Engineer: The surface our nanobody covers is a stretch of helices and loops on an ankyrin repeat domain-containing protein from Verrucomicrobiales, mixing acidic and hydrophobic side chains.

The target is: MSSTRPEWYQFRDVLERADFSAASALLEGDSSLLHKENGIGESVLHFLAVENNQPAIEWLHTRGADLNATNKFGTPLLFEMAQLGYRDLLLWLVEHGADPKRKDAQGQRIDEYLAEFDKPEMIEFIKQHITP

The starting binder is: QVQLQESGGGLVQAGGSLRLSCAASGYVFILLWTGWYRQAPGKEREFVAAISMNGRTAYADSVKGRFTISRDNAKNTVYLQMNSLKPEDTAVYYCAAITFGPRRKEYWGQGTQVTVSS

Predicted starting complex, target first:
């Protein structure tokens, strides 16, 4: 329950169903939608990334969305996607400019972050495919 | 469904302290983070503090150094220790929790009143 902007949900909805023509029209009418947050402080980029919606993330990237953004805890999007186990999206993000060697706000690299969640399989995946 | 029950609000003199609790109950859920928001009369609800699944914390600038969020996983309870309270901290404090998975869900408590007298 917050002062929710209906335009945020409209933008989220068209992207969720991959209606990129409608998404483009909305963004042309209000470019702030790219960064606008909902009532809990999340952009549409973060919301759809947590849902593993790679087509929407790819579209948002072509419109200038910041793939290196952090959440309110200072955790990079890349780290969140790794913790959630989204291997394909993780690879896509690195290929398109997300920095796998950066540190989060607590000074931790991605492997140290993942260790806090007991994710040894993802740590190994990253060593093999991302930061060998 | 997750249910959130706040407690610990009340009337306190400026400079005083209160500890709010947010107890979570419900069938097996994984929470991405739990946090506190507050709403003063005539104002929009604002972020206060949050704690993530792995214990990371975030605070609004207005409360840094005075408020501390913590969690007791055994009790499924999140605490907000509020020290050095000011009259501008007066508000209804709401606990919020966010779940994992598709179509992330927000859960909100009913709110607890905190009143700080000068």
């Amino acid at each position: 329950m917050s002062s929710t902007r209906p335009e945020w949900y409209q933008f989220r909805d068209v992207l969720e169903r991959a209606d990129f023509s409608a998404a483009s029209a909305l963004l042309e009418g209000d470019s702030s939608l790219l960064h606008k947050e909902n009532g809990i402080g999340e952009s549409v980029l973060h919301f759809l990334a947590v849902e593993n919606n790679q087509p929407a993330i790819e579209w948002l990237h072509t419109r200038g969305a910041d793939l290196n953004a952090t959440n309110k805890f200072g955790t990079p999007l890349l780290f969140e996607m790794a913790q959630l186990g989204y291997r394909d999206l993780l690879l896509w993000l690195v290929e398109h400019g997300a920095d796998p060697k950066r540190k989060d706000a607590q000074g931790q690299r991605i492997d140290e972050y993942l260790a806090e969640f007991d994710k040894p399989e993802m740590i190994e995946f990253i060593k093999q495919h991302i930061t060998p | 469904q997750v249910q959130l029950q706040e407690s610990g609000g009340g009337l306190v003199q400026a400079g005083g302290s209160l500890r709010l609790s947010c107890a979570a109950s419900g069938y097996v859920f994984i929470l991405l983070w739990t946090g506190w928001y507050r709403q003063a009369p005539g104002k929009e609800r604002e972020f206060v503090a949050a704690i993530s699944m792995n214990g990371r914390t975030a605070y609004a600038d207005s409360v840094k150094g005075r408020f501390t969020i913590s969690r007791d996983n055994a009790k499924n309870t999140v605490y907000l220790q509020m020290n050095s309270l000011k009259p501008e901290d007066t508000a209804v404090y709401y606990c919020a929790a966010i779940t994992f998975g598709p179509r992330r869900k927000e859960y909100w408590g009913q709110g607890t009143q905190v009143t700080v007298s000068s």

Analyst: However plausible they seem, the structures and binding effects here are all computed, not measured.

Engineer: Binder Ala58 rests against target Phe73, while binder Arg104 salt-bridges target Glu42 and touches target Phe47 and Val50. Weaker or stronger with p.Ala58Met/p.Arg104Tyr?

Analyst: Far weaker, by prediction, with no reliable pose. Crowding or the lost salt bridge could be responsible, but the two substitutions can't be separated.

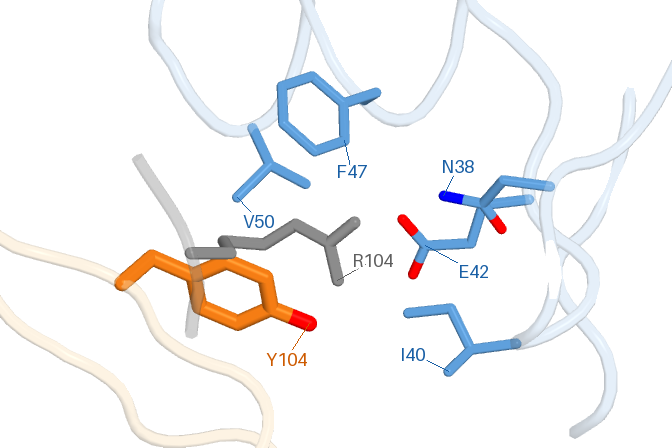
The p.Arg104Tyr substitution overlaid on the earlier pose, with the old side chain gray, the new orange, and target residues including Glu42, Phe47 and Val50 blue. The close-ups each come from a single predicted structure, whose polar contacts are dashed; the description keeps to bonds found in a majority of the models.

Engineer: Binder Ser52, in CDR2, also touches target Phe73. Summarise the consequence of p.Ser52Phe.

Analyst: Greatly reduced predicted binding. No convincing pose emerges, probably because the ring has no room.

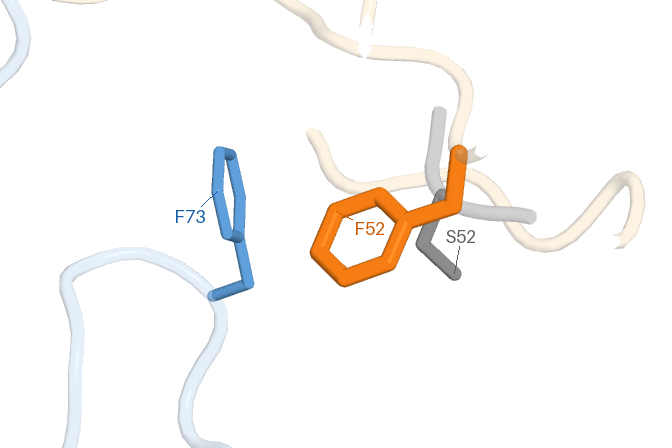
The p.Ser52Phe substitution beside target Phe73.

Engineer: Binder Arg103, in CDR3, only grazes target Glu51. Would p.Arg103Val be preferred?

Analyst: Yes, it is predicted to bind better and becomes the incumbent, our best so far. Valine also just grazes Glu51, so the contacts don't explain the gain.

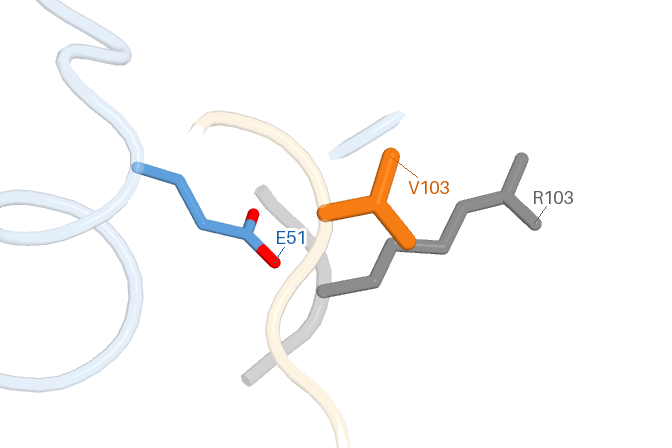
The p.Arg103Val substitution near target Glu51.

Engineer: Neighbouring binder Pro102 also skims target Glu51. What's the outcome of p.Pro102Arg?

Analyst: A predicted reduction. Arginine adds no firm contact, while binder Leu32 loses target Val50 and binder Arg104 loses its packing and backbone hydrogen bond with Glu51. The loop may shift.

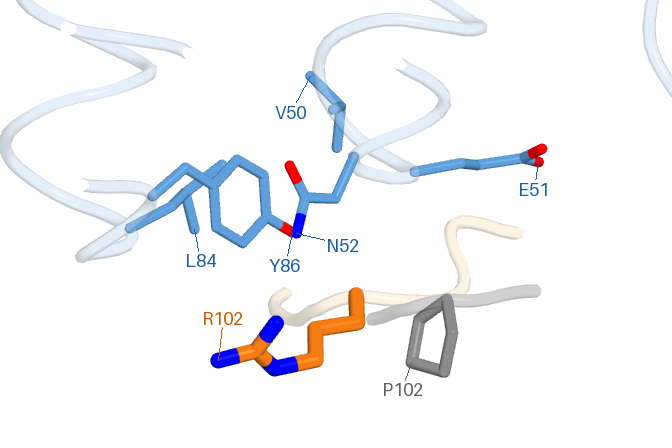
The p.Pro102Arg substitution with target Glu51, Asn52 and Tyr86.

Engineer: In CDR2, binder Arg56 salt-bridges the target's Asp104 and Glu116, hydrogen-bonds to its Gln108, and lies against its Phe73, Gln106 and Tyr113. Does p.Arg56Ile give better affinity?

Analyst: No, far poorer predicted affinity, without a dependable pose. Isoleucine is hydrophobic and presumably cannot replace those polar links.

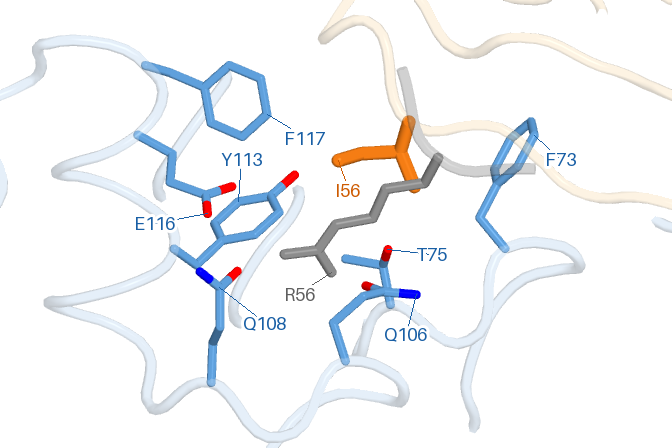
The p.Arg56Ile substitution with target Phe73, Gln108 and Glu116.

Engineer: Weaker or stronger with p.Arg56Trp, putting a large ring among those same partners?

Analyst: Far weaker in the predictions, again with no settled pose. Bulk apparently doesn't replace charge.

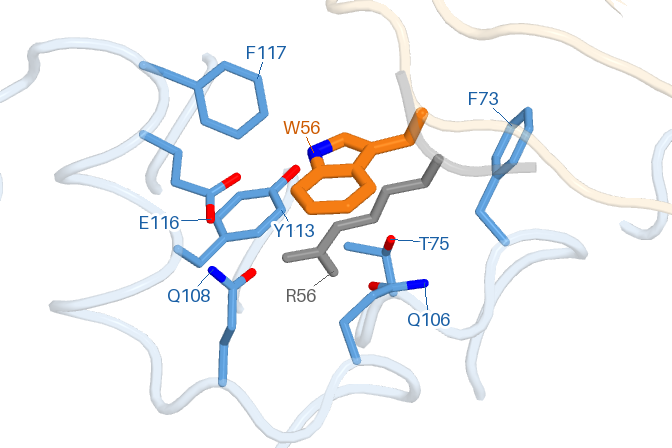
The p.Arg56Trp substitution with target Phe73, Tyr113 and Glu116.

Engineer: Summarise p.Arg56Gly, which removes that side chain.

Analyst: Sharply reduced modelled binding, and no trustworthy pose. Branched, large and tiny replacements all fail, suggesting this acidic patch needs arginine's charge and reach.

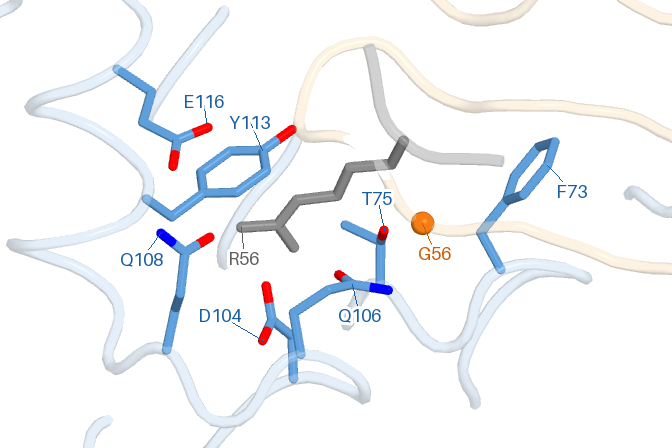
The p.Arg56Gly substitution with target Asp104, Gln108 and Glu116.

Engineer: Binder Asn54, also in CDR2, hydrogen-bonds to the target's Glu116 and leans on its Phe117. Would p.Asn54Gly be preferred?

Analyst: No, the incumbent is expected to bind better. Glycine loses the hydrogen bond and hardly reaches Phe117, which likely explains the drop.

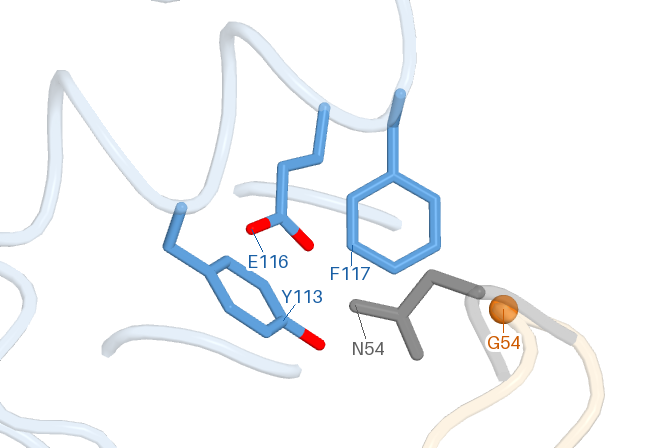
The p.Asn54Gly substitution with target Glu116 and Phe117.

Engineer: Binder Phe100, in CDR3, sits against target Leu84. What's the outcome of p.Phe100Asp?

Analyst: No meaningful predicted shift, so the incumbent stays. Aspartate still touches Leu84, suggesting the ring is dispensable here. Binder Tyr94 loses target Met1, and binder Arg104 its backbone bond to target Glu51, at no evident cost.

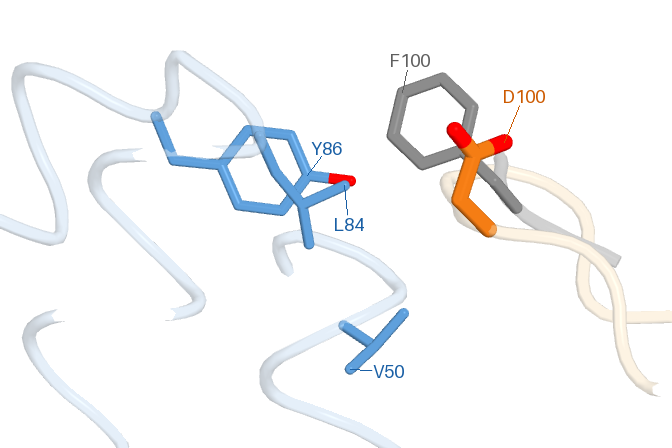
The p.Phe100Asp substitution with target Val50, Leu84 and Tyr86.

Engineer: Binder Thr57, in CDR2, scarcely meets target Phe73. Does p.Thr57Trp improve affinity?

Analyst: No, computed affinity is poorer. Tryptophan makes little contact too. Binder Phe100 gains target Val50 and binder Arg104 loses that backbone bond, but the previous mutant tolerated this loss, so the cause is unclear.

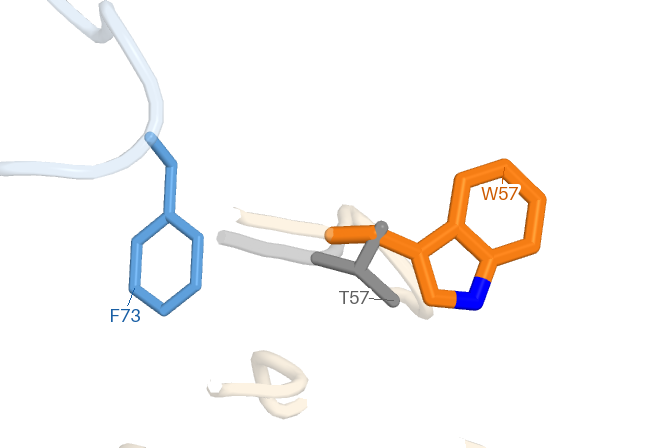
The p.Thr57Trp substitution near target Phe73.

Engineer: Back to binder Ser52, against target Phe73. Weaker or stronger with p.Ser52Ala?

Analyst: Weaker, as modelled. Alanine keeps the contact, though binder Arg104's backbone bond goes again. Since phenylalanine also fails, serine's small size and hydroxyl may both matter.

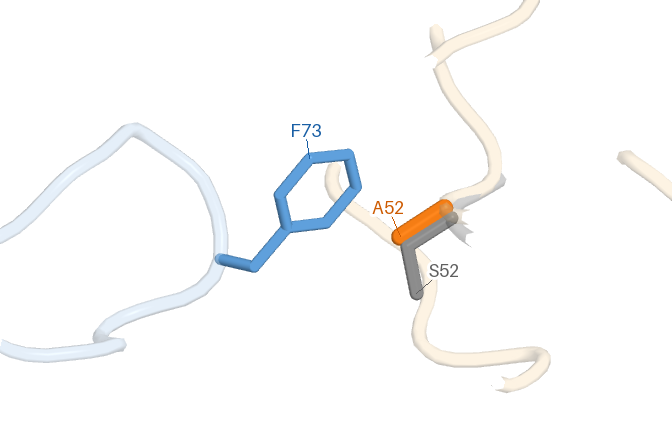
The p.Ser52Ala substitution beside target Phe73.

Engineer: Binder Trp33, in CDR1, touches target Ile40, Lys72 and Phe73, and binder Pro102 skims target Glu51. Summarise p.Trp33Tyr/p.Pro102Arg.

Analyst: Enhanced predicted binding, so both join Val103 in the incumbent. Tyr33 keeps Phe73 and hydrogen-bonds to target Asn71 and Glu80, while Arg102 lies against target Asn52 and Tyr86. Binder Phe100 gains target Val50, Glu80 and Gln83, although binder Leu32's Val50 contact and binder Arg104's backbone bond disappear. Arg102 alone hurt, so tyrosine's polar tip may drive the gain or help the arginine settle. Tyr33 alone is untested.

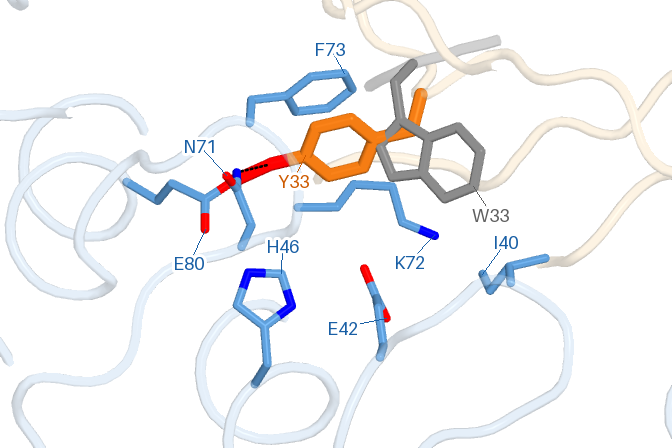
The p.Trp33Tyr substitution with target Asn71, Phe73 and Glu80.

Engineer: Binder Tyr33 now holds target Asn71, Phe73 and Glu80. Would p.Tyr33Arg be preferred?

Analyst: No, neither is predicted to bind better, and tyrosine stays. Arginine keeps Phe73 and salt-bridges Glu80, while binder Arg45 loses target Met1 and binder Ile98 loses target Phe47. Either side chain seems able to combine packing with a polar link to Glu80.

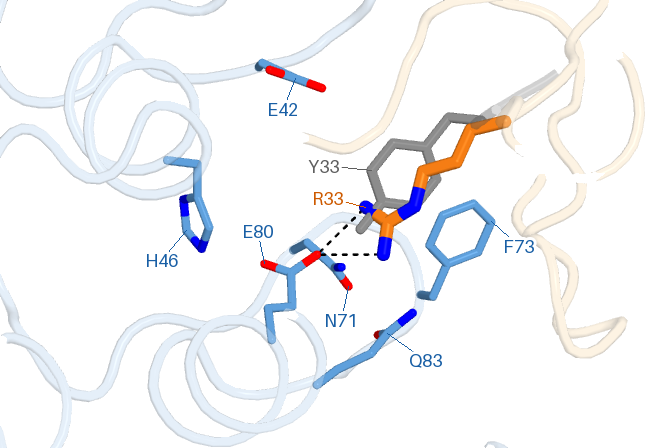
The p.Tyr33Arg substitution with target Asn71, Phe73 and Glu80.

Engineer: Binder Arg104, in CDR3, salt-bridges target Glu42, hydrogen-bonds to target Phe47's backbone, and touches target Phe47, Val50 and Glu51. What's the outcome of p.Arg104Glu?

Analyst: A large predicted reduction. Glutamate makes no lasting contact, probably because the target's acids repel it. Binder Phe100 also loses target Glu80 and Gln83, and binder Ile98 trades target Phe47 for Glu42.

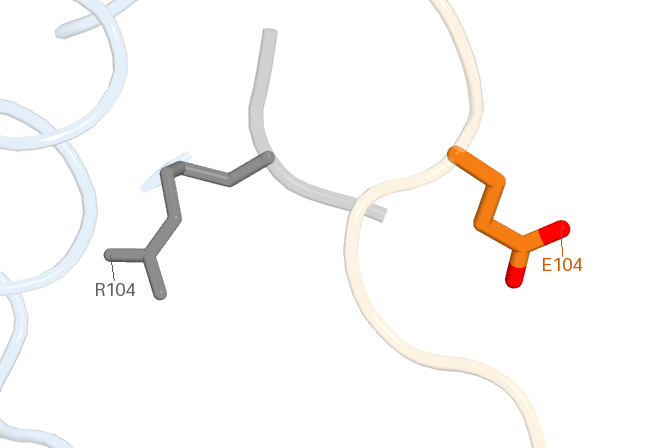
The p.Arg104Glu substitution, with the old binder overlaid on the new pose and no target residue near enough to draw.

Engineer: Binder Ile98, in CDR3, nestles against target Ile40 and Phe47. Does p.Ile98Leu give better affinity than the incumbent?

Analyst: Yes, better predicted affinity, and it is kept. Leucine retains only Ile40. Binder framework Tyr37 leaves Ile40 to touch target Ser3 and hydrogen-bond to target Gly39's backbone, while binder Arg104 loses its bond to target Phe47. The different branching may let the binder seat more comfortably.

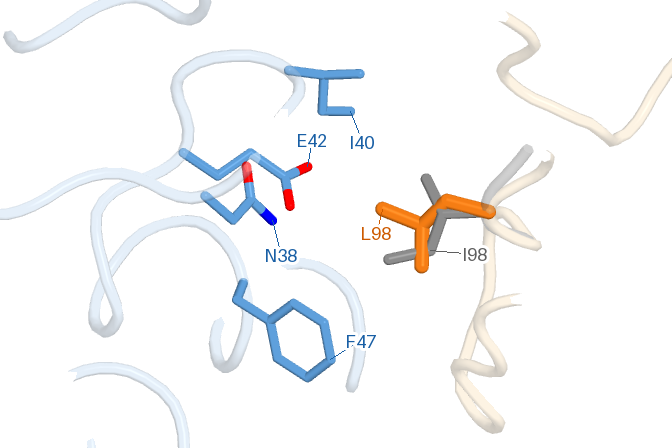
The p.Ile98Leu substitution with target Ile40 and Phe47.

Engineer: Which design is best overall?

Analyst: The p.Trp33Tyr/p.Ile98Leu/p.Pro102Arg/p.Arg103Val mutant, predicted to bind far better than the start, with a confidently modelled interface.

Its sequence is: QVQLQESGGGLVQAGGSLRLSCAASGYVFILLYTGWYRQAPGKEREFVAAISMNGRTAYADSVKGRFTISRDNAKNTVYLQMNSLKPEDTAVYYCAALTFGRVRKEYWGQGTQVTVSS

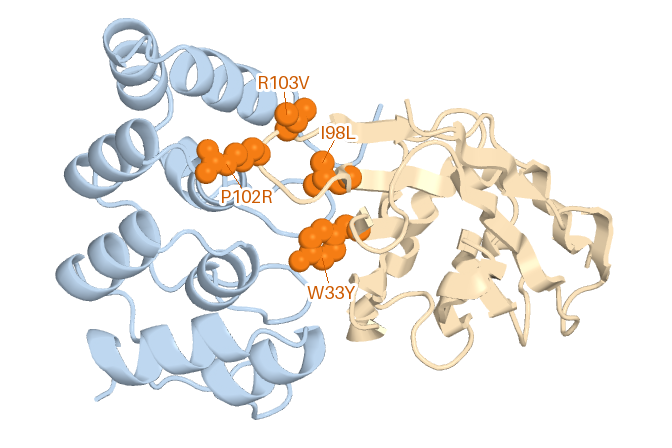
The final complex, with the target pale blue, the binder pale orange and the changed side chains as orange spheres.

Engineer: What does this target want from a binder?

Analyst: The predictions favor arginines facing two acidic patches: binder Arg56 against target Asp104 and Glu116, and binder Arg104 against target Glu42. Around target Phe73, they favor the binder's small Ser52 and a tyrosine or arginine at 33 that reaches target Glu80. Nearby, binder Asn54 supplies a hydrogen bond to target Glu116.

In CDR3, they favor Leu98 against target Ile40, valine at 103, and Arg102 when paired with the change at 33. Position 100 tolerates aspartate, at least before that pairing. They disfavor replacing Arg56, reversing the charge at 104, adding large rings at 52 or 57, and stripping the polar groups from 52 or 54.